A phenylalanine set among leucines and isoleucines marks the binding site on the target, a Legionella substrate of the Dot/Icm secretion system, of which the sequence here may be a single domain. The site is mostly helical, and the 64-residue minibinder lays two helices across it. All structures and binding outcomes described here come from a structure prediction model, and none is measured.

Target sequence: MAQEKVECSPADTELLFREAILSIVHVCQAIFTDVQGLQKTQMELLIHYADVINNSLTTAIMSNSDMSDFHQCFSQTLDKDPTIIQFKRDYEEVNEQLKNCLSFSEQLKTEYEKFNNGSLEQVEISKHLLPKLTFLKTKVSKDDFKKPLDFNTLNCQ

Starting binder: MSERERKREKLNRFRRHAGEHTDMLVEYFDLNDEQRAVLEELADREARKLRRMLFGPGAEEDDD

Co-folded model of the target and the binder:
């Protein structure tokens, strides 16, 4: 039977939940891919700095130079390097994004349990739940998780 | 101390300080065991280069 809009049947609502959950899983996977990319960048930076440090250490040993300031100088270099500073900011931001996405996944699980247990009135389903699930299915992206996302305030503000 | 002993001491100093620097990087970046192993291999590579500089090409890697 073809219809102009989705009916508010339990089976149709269940399908929309599953589609919204799948959308969130894909967003979390995309954020996790970003984390993996930043971990690769971290290793490239570490290899670079290890090479610089090891060469400087060889030079100091061959010239019998005093080593007393070497570690302090290295620590200060790490704290002031714009590349290191930017990497740490980017890495922290993406990890927070992942945390927010995983936290929202738990909220969505809780809403699914309310639906399954019959705890939601029909007005709540039609007015609040279905529009939110439709948004999650079609419009949610990684950027929505740069801040904590609250299911109760989603798409209804 | 003989010249050979001085050269061994320089190599031992390198390994000790490189280990300390690896520990600093592991702490600063909160590295896992796999990442630490990469840094340790880089230090070993430089130590082999230093050994060649001190003892000449073809020097033995194990100096007992």
């Amino acid at each position: 039977m073809a219809q102009e809009k989705v009916e508010c049947s339990p089976a149709d609502t269940e399908l929309l939940f599953r589609e919204a959950i799948l959308s969130i899983v894909h967003v979390c996977q995309a954020i996790f891919t970003d984390v993996q990319g930043l971990q690769k960048t971290q290793m490239e930076l570490l290899i670079h700095y290890a090479d610089v440090i090891n060469n400087s250490l060889t030079t100091a040993i061959m010239s019998n130079s005093d080593m007393s300031d070497f570690h302090q100088c290295f620590s200060q270099t790490l704290d002031k390097d714009p590349t290191i500073i930017q990497f740490k900011r980017d890495y922290e931001e993406v990890n927070e994004q992942l945390k927010n996405c995983l936290s929202f996944s738990e909220q969505l699980k809780t809403e699914y349990e309310k639906f399954n247990n019959g705890s939601l009135e029909q007005v709540e389903i039609s007015k609040h739940l279905l529009p939110k699930l439709t948004f999650l299915k079609t419009k949610v992206s990684k950027d929505d998780f740069k801040k904590p996302l609250d299911f109760n305030t989603l798409n209804c503000q | 101390m003989s010249e050979r002993e001085r050269k061994r001491e320089k190599l031992n100093r390198f390994r000790r300080h490189a280990g300390e620097h690896t520990d600093m990087l592991v702490e600063y970046f909160d590295l896992n065991d796999e990442q630490r192993a990469v840094l340790e291999e880089l230090a070993d590579r430089e130590a082999r280069k230093l050994r060649r500089m001190l003892f000449g090409p073809g020097a033995e890697e194990d100096d007992d």

That phenylalanine is the target's Phe74. Mutations are always in the binder, and each variant is made from the running best and compared with it.

## Leu31Tyr

Leu31, in the loop between the binder's helices, rests against target Leu46. With tyrosine here, predicted affinity falls. The new side chain touches target Gln42 and Leu46 and hydrogen-bonds to their backbone, but binder Phe29 loses target Leu46, and binder Val38 loses target Met43 and Ile47. The larger ring probably displaces its neighbours.

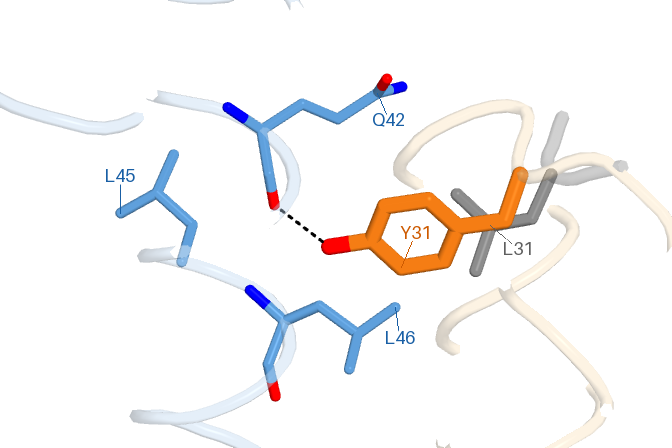
Leu31Tyr beside target Gln42, Leu45 and Leu46, with the old side chain gray, the new one orange and target residues blue. Only one of the repeated predictions is pictured each time, with dashes for its possible hydrogen bonds; some don't hold up in repeat predictions, and the text doesn't count them.

## His17Trp/Leu39Trp

His17, on the first helix, touches target Leu57 and Met67, while Leu39, on the second, touches target Leu46. The double mutation brings a large predicted loss, and the model cannot place the binder reliably. Crowding by tryptophan is plausible at either position.

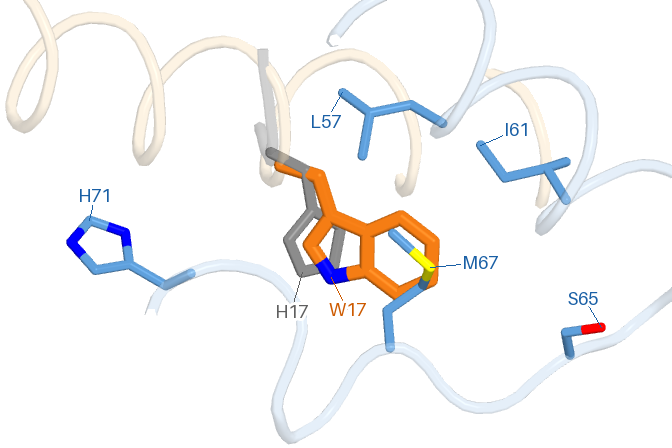
His17Trp with target Leu57, Ile61, Ser65, Met67 and His71.

## Leu25Tyr/Gln35Val

On the first helix, Leu25 meets target Leu46 and Phe74. On the second, Gln35 touches target Met43 and hydrogen-bonds to target Gln42. The variant ranks lower. Tyrosine adds contacts with target Tyr49 and Ala50, while valine keeps Met43 but cannot form the hydrogen bond. Either a cramped ring or the loss of polarity at 35 could be responsible.

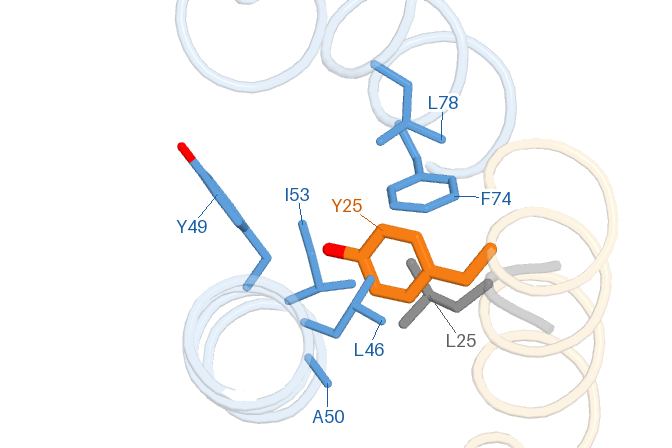
Leu25Tyr among target Leu46, Tyr49, Ala50, Ile53, Phe74 and Leu78.

## Leu25Val/Glu46Leu

Leu25 is changed again, now with the second helix's Glu46, which touches target Asn54, hydrogen-bonds to target Thr58 and lies near the like charge of target Asp51. By the model, this variant is much less likely to bind, and no dependable complex emerges. Valine may fall short of target Phe74, or leucine may suit the polar patch poorly.

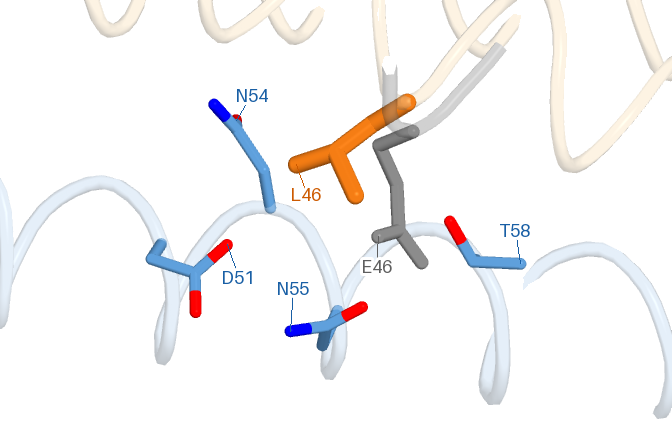
Glu46Leu facing target Asp51, Asn54, Asn55 and Thr58.

## Val38His

Val38, on the second helix, lies against target Met43 and Ile47. Histidine leaves predicted affinity about the same. It retains both contacts, suggesting room for a larger, more polar residue. The starting design remains the running best.

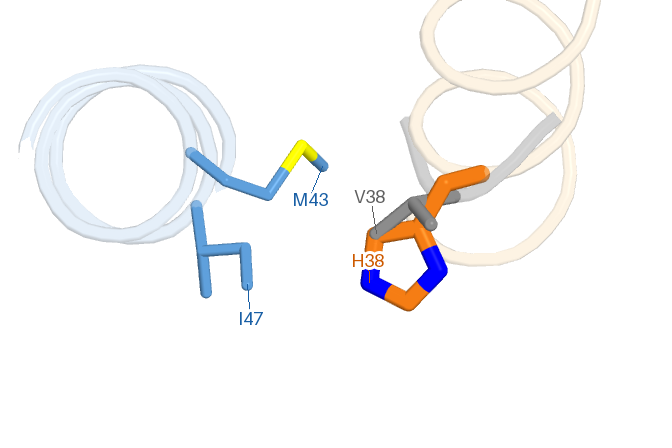
Val38His beside target Met43 and Ile47.

## Lys49Leu

Lys49, further along that helix, only grazes target Asn55. The leucine variant ranks about level with the running best and is not kept. Leucine finds no lasting partner on the target, so this position probably contributes little.

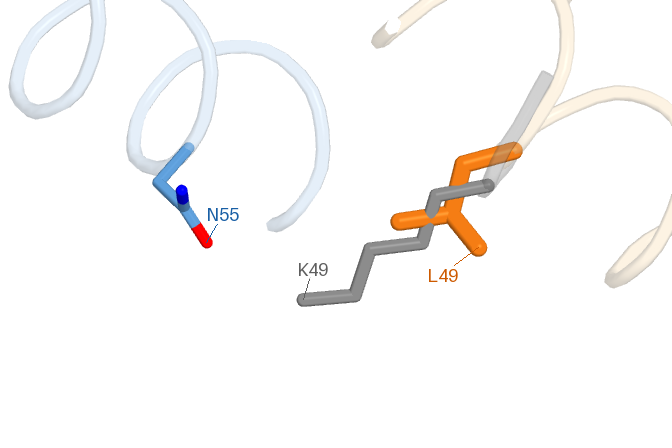
Lys49Leu near target Asn55.

## Lys10Val/Leu39Met

Lys10, early in the first helix, leans on target Ile61, and Leu39 on target Leu46. Together these mutations are expected to reduce affinity. Both contacts survive and methionine also reaches target Ile47, but binder Val38 loses Ile47 and binder Glu46 loses its bond to target Thr58. The second helix may sit less well, though neither mutation is isolated.

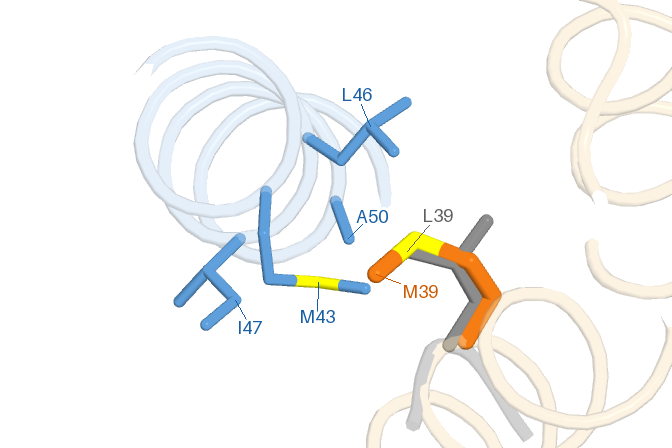
Leu39Met with target Met43, Leu46, Ile47 and Ala50.

## Lys10Tyr/His21Val

Here Lys10, against target Ile61, changes along with His21, which meets target Ile53 from the middle of the first helix. The result is a predicted loss. Tyrosine extends to target Met62, valine keeps Ile53, and binder Arg13 gains a hydrogen bond to target Asn64, while the bond from binder Glu46 to target Thr58 disappears. These contacts do not clearly explain the outcome.

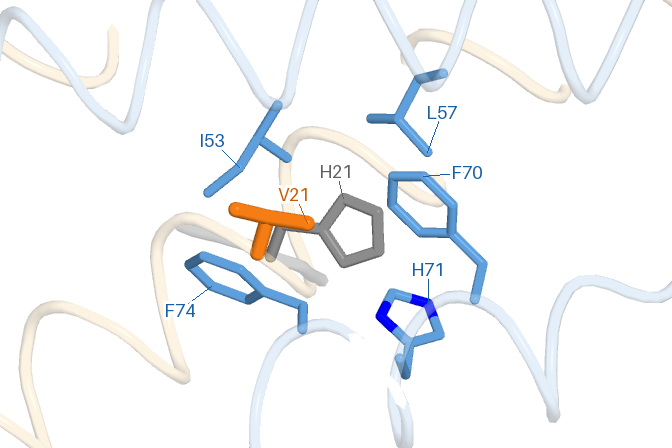
His21Val among target Ile53, Leu57, Phe70, His71 and Phe74.

## Arg13Lys/Leu25Lys

Arg13, on the first helix, brushes target Ile61, Ser65 and Met67, whereas Leu25 sits against target Leu46 and Phe74. Predicted affinity falls sharply, and the binder's placement becomes uncertain. A charge among the hydrophobic neighbours of position 25 is a likelier cause than the conservative exchange at 13.

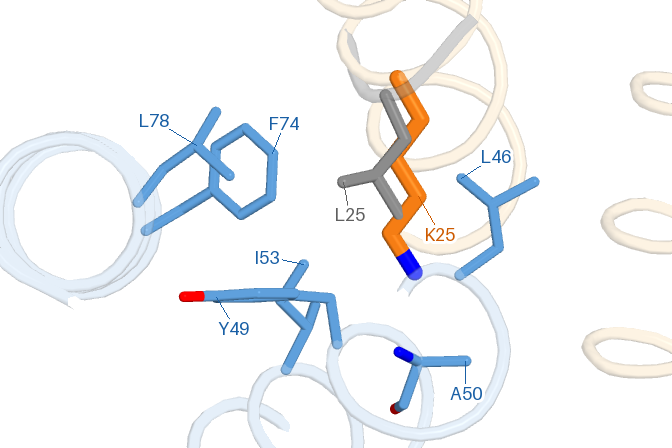
Leu25Lys among target Leu46, Tyr49, Ala50, Ile53, Phe74 and Leu78.

## Gln35Glu/Glu46Lys

Gln35 touches target Met43 and bonds to target Gln42, and Glu46 contacts target Asn54 and Thr58 close to the acidic Asp51. This variant ranks higher and becomes the running best. Glu35 keeps only Met43, while Lys46 keeps Asn54 and hydrogen-bonds to target Asn55. Relief of the repulsion with Asp51 is a reasonable explanation, although neither mutation is tested alone.

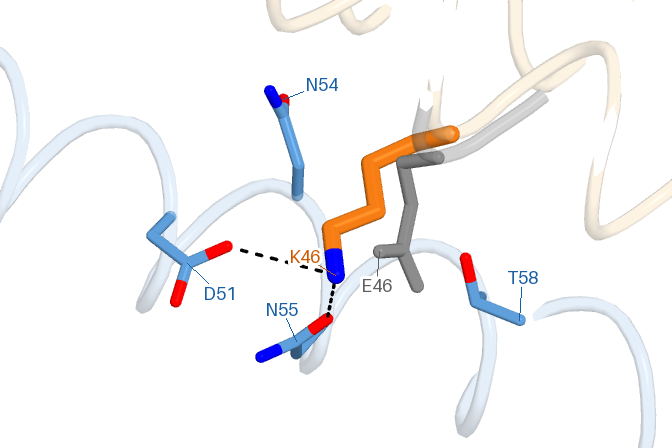
Glu46Lys facing target Asp51, Asn54, Asn55 and Thr58.

## Glu35Leu

The newly installed Glu35 touches target Met43. Leucine in its place makes the design less likely to bind, by the model. The Met43 contact persists, but binder Leu25 loses target Leu46, and the backbone of binder Tyr28 loses a hydrogen bond to target Lys88. A polar residue at 35 may help seat this end of the binder.

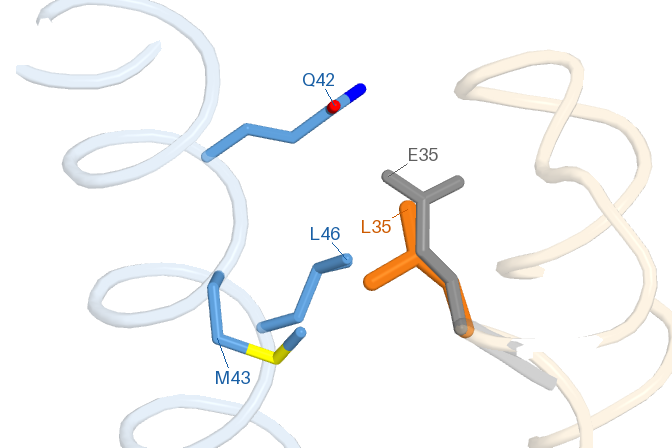
Glu35Leu beside target Gln42, Met43 and Leu46.

## Glu35Val/Leu50Ala

Glu35, against target Met43, is mutated with Leu50, which meets target Met62 from late in the second helix. The variant ranks far lower and yields no trustworthy complex. Alanine is probably too short to cover Met62, and a nonpolar residue at 35 may add to the cost.

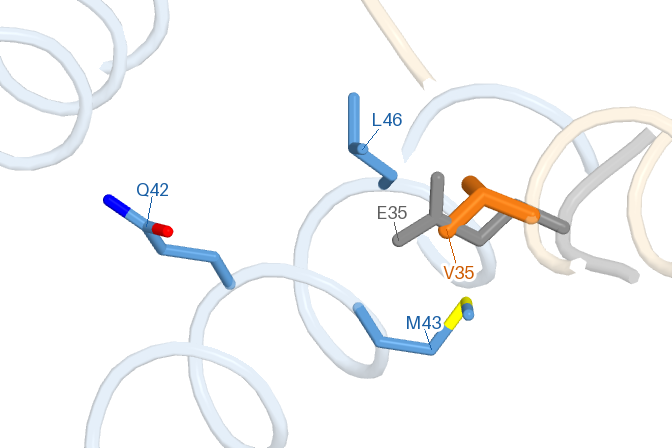
Glu35Val beside target Gln42, Met43 and Leu46.

## Glu35Val/Leu39Gln

The same mutation at the Met43 contact is paired with a change to Leu39, a partner of target Leu46. A large predicted loss follows, with no settled binding arrangement. Glutamine would put an amide against a hydrophobic surface, but its effect cannot be separated from the valine's.

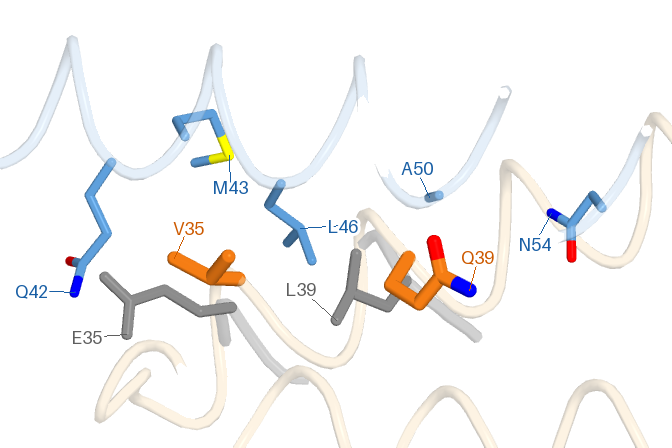
Leu39Gln and Glu35Val with target Gln42, Met43, Leu46, Ala50 and Asn54.

## Glu20Ile/Met24Ile

On the first helix of the running best, Glu20 touches and hydrogen-bonds to target His71, and Met24 lies against target Phe74 and Ser75. Predicted affinity rises, and both mutations are carried forward. Both isoleucines contact His71, Ile24 retains Phe74, and binder Leu25 gains target Ala50. Hydrophobic cover over the two rings appears to outweigh the lost hydrogen bond, with the credit belonging to the pair.

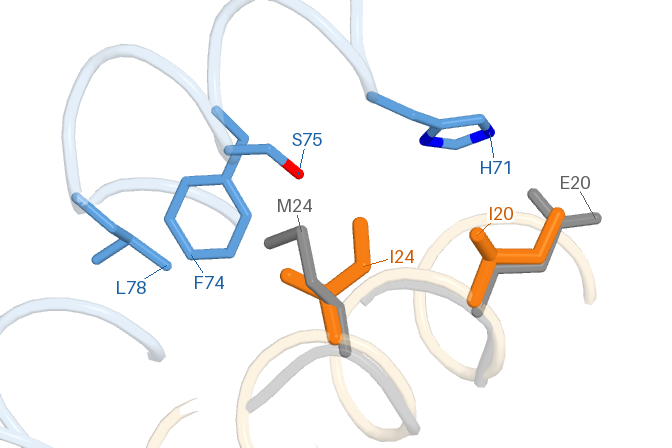
Glu20Ile and Met24Ile with target His71, Phe74, Ser75 and Leu78.

## Leu50Ser

Leu50, which covers target Met62, is now changed alone. Serine is expected to reduce affinity greatly. It loses Met62 and only skims target Asn54 and Thr58. Distant contacts shift too, as binder Leu25 leaves target Ala50 and binder Glu35 leaves target Met43. The leucine therefore seems to anchor the binder's overall position.

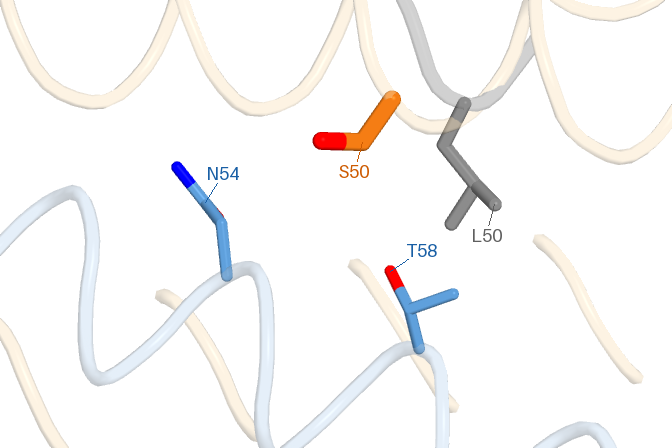
Leu50Ser near target Asn54 and Thr58, with the old binder laid onto the new pose.

## Tyr28Lys

Tyr28, at the end of the first helix, touches target Leu78, Asp79 and Lys88. It hydrogen-bonds to Asp79 and the Leu78 backbone, and through its own backbone to Lys88. Lysine gives a predicted gain and joins the running best. It forms a salt bridge with Asp79 and a hydrogen bond to target Ser75, while keeping the Leu78 contact and the bond to Lys88. Its chain can lie along the leucine as its amine reaches the acid, which probably explains the gain.

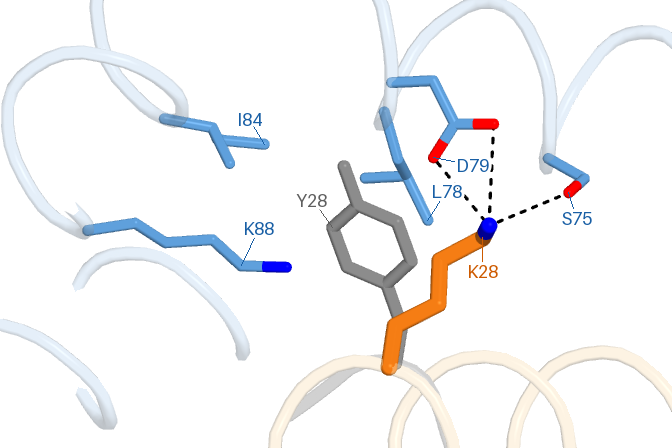
Tyr28Lys with target Ser75, Leu78, Asp79, Ile84 and Lys88.

## Ala18Leu/Glu35Met

Ala18, on the first helix, has only glancing contact with target Asn54 and Leu57, and Glu35 touches target Met43. This variant is far less likely to bind, by the model. Leu18 engages Leu57 and Met35 keeps Met43, but binder Phe14 loses Asn54, and binder Phe29 trades target Gln42 and Lys88 for Phe87. Bulk at 18 may wedge the helix away, compounding a nonpolar residue at 35.

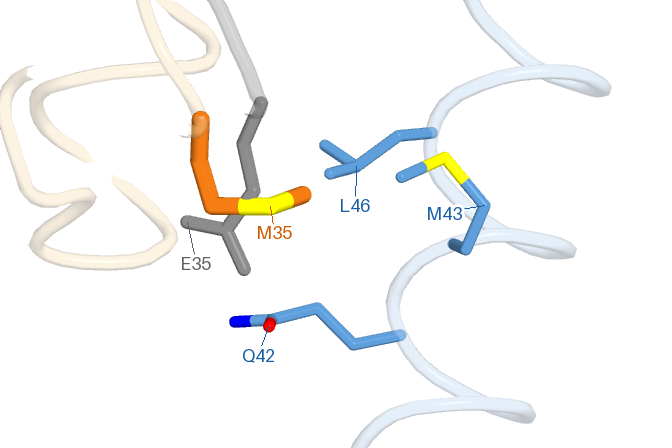
Glu35Met beside target Gln42, Met43 and Leu46.

## Lys10His

Lys10, resting on target Ile61, is mutated by itself. Predicted affinity is essentially unchanged, and lysine stays. Histidine makes the same contact, which suggests that a full positive charge is unnecessary here.

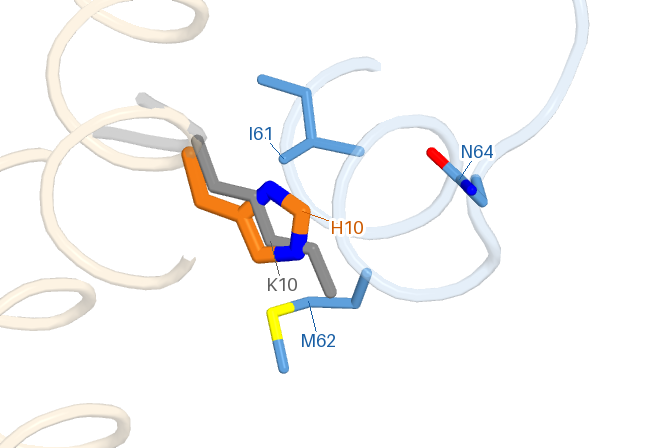
Lys10His near target Ile61, Met62 and Asn64.

## His21Ser

In the running best, His21 touches target Ile53, Leu57, His71 and Phe74 and hydrogen-bonds to His71. The serine variant ranks about the same and is not adopted. Serine preserves the hydrogen bond and the Ile53 and Phe74 contacts, so polarity may matter more than size at this position.

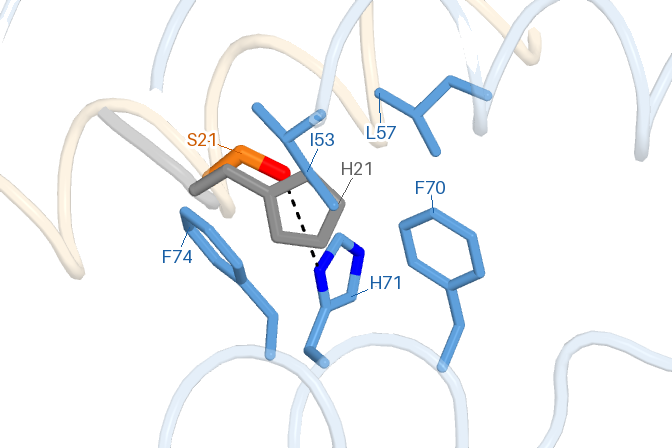
His21Ser among target Ile53, Leu57, Phe70, His71 and Phe74.

## What the target favors

The best design carries Glu20Ile/Met24Ile/Tyr28Lys/Gln35Glu/Glu46Lys. It ranks far higher than the start, and its interface is predicted with confidence.

Final binder: MSERERKREKLNRFRRHAGIHTDILVEKFDLNDEERAVLEELADRKARKLRRMLFGPGAEEDDD

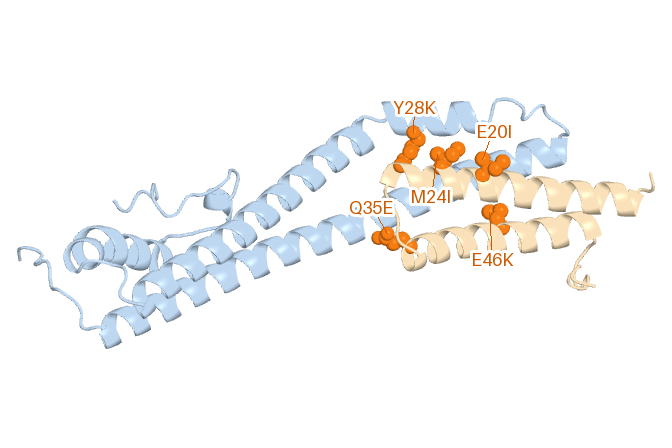
The final complex, with the target pale blue, the binder pale orange and side chains that differ from the start as orange spheres.

The predictions favor medium-sized aliphatic side chains over the target's hydrophobic surface. Binder isoleucines at 20 and 24 cover target His71 and Phe74, Leu25 sits beside Phe74, Leu31 and Leu39 meet target Leu46, and Leu50 holds target Met62. Binder Phe14 and Phe29, never mutated, add aromatic contacts with target Leu57 and Ile84, respectively.

Near the target's acids, the model favors lysine: at binder position 28 for Asp79 and, less certainly, at 46 near Asp51. Position 35 fares best when polar, despite touching a methionine. Positions 10, 21, 38 and 49 each tolerate the single substitution tried there.

The clearest changes to avoid are a small polar residue at 50, tyrosine at 31 and leucine at 35. Paired mutations also argue, less directly, against replacing Leu25 or Leu39 and against added bulk at 17 or 18. New contacts alone do not ensure a predicted gain, particularly when they come at the expense of their neighbours' contacts.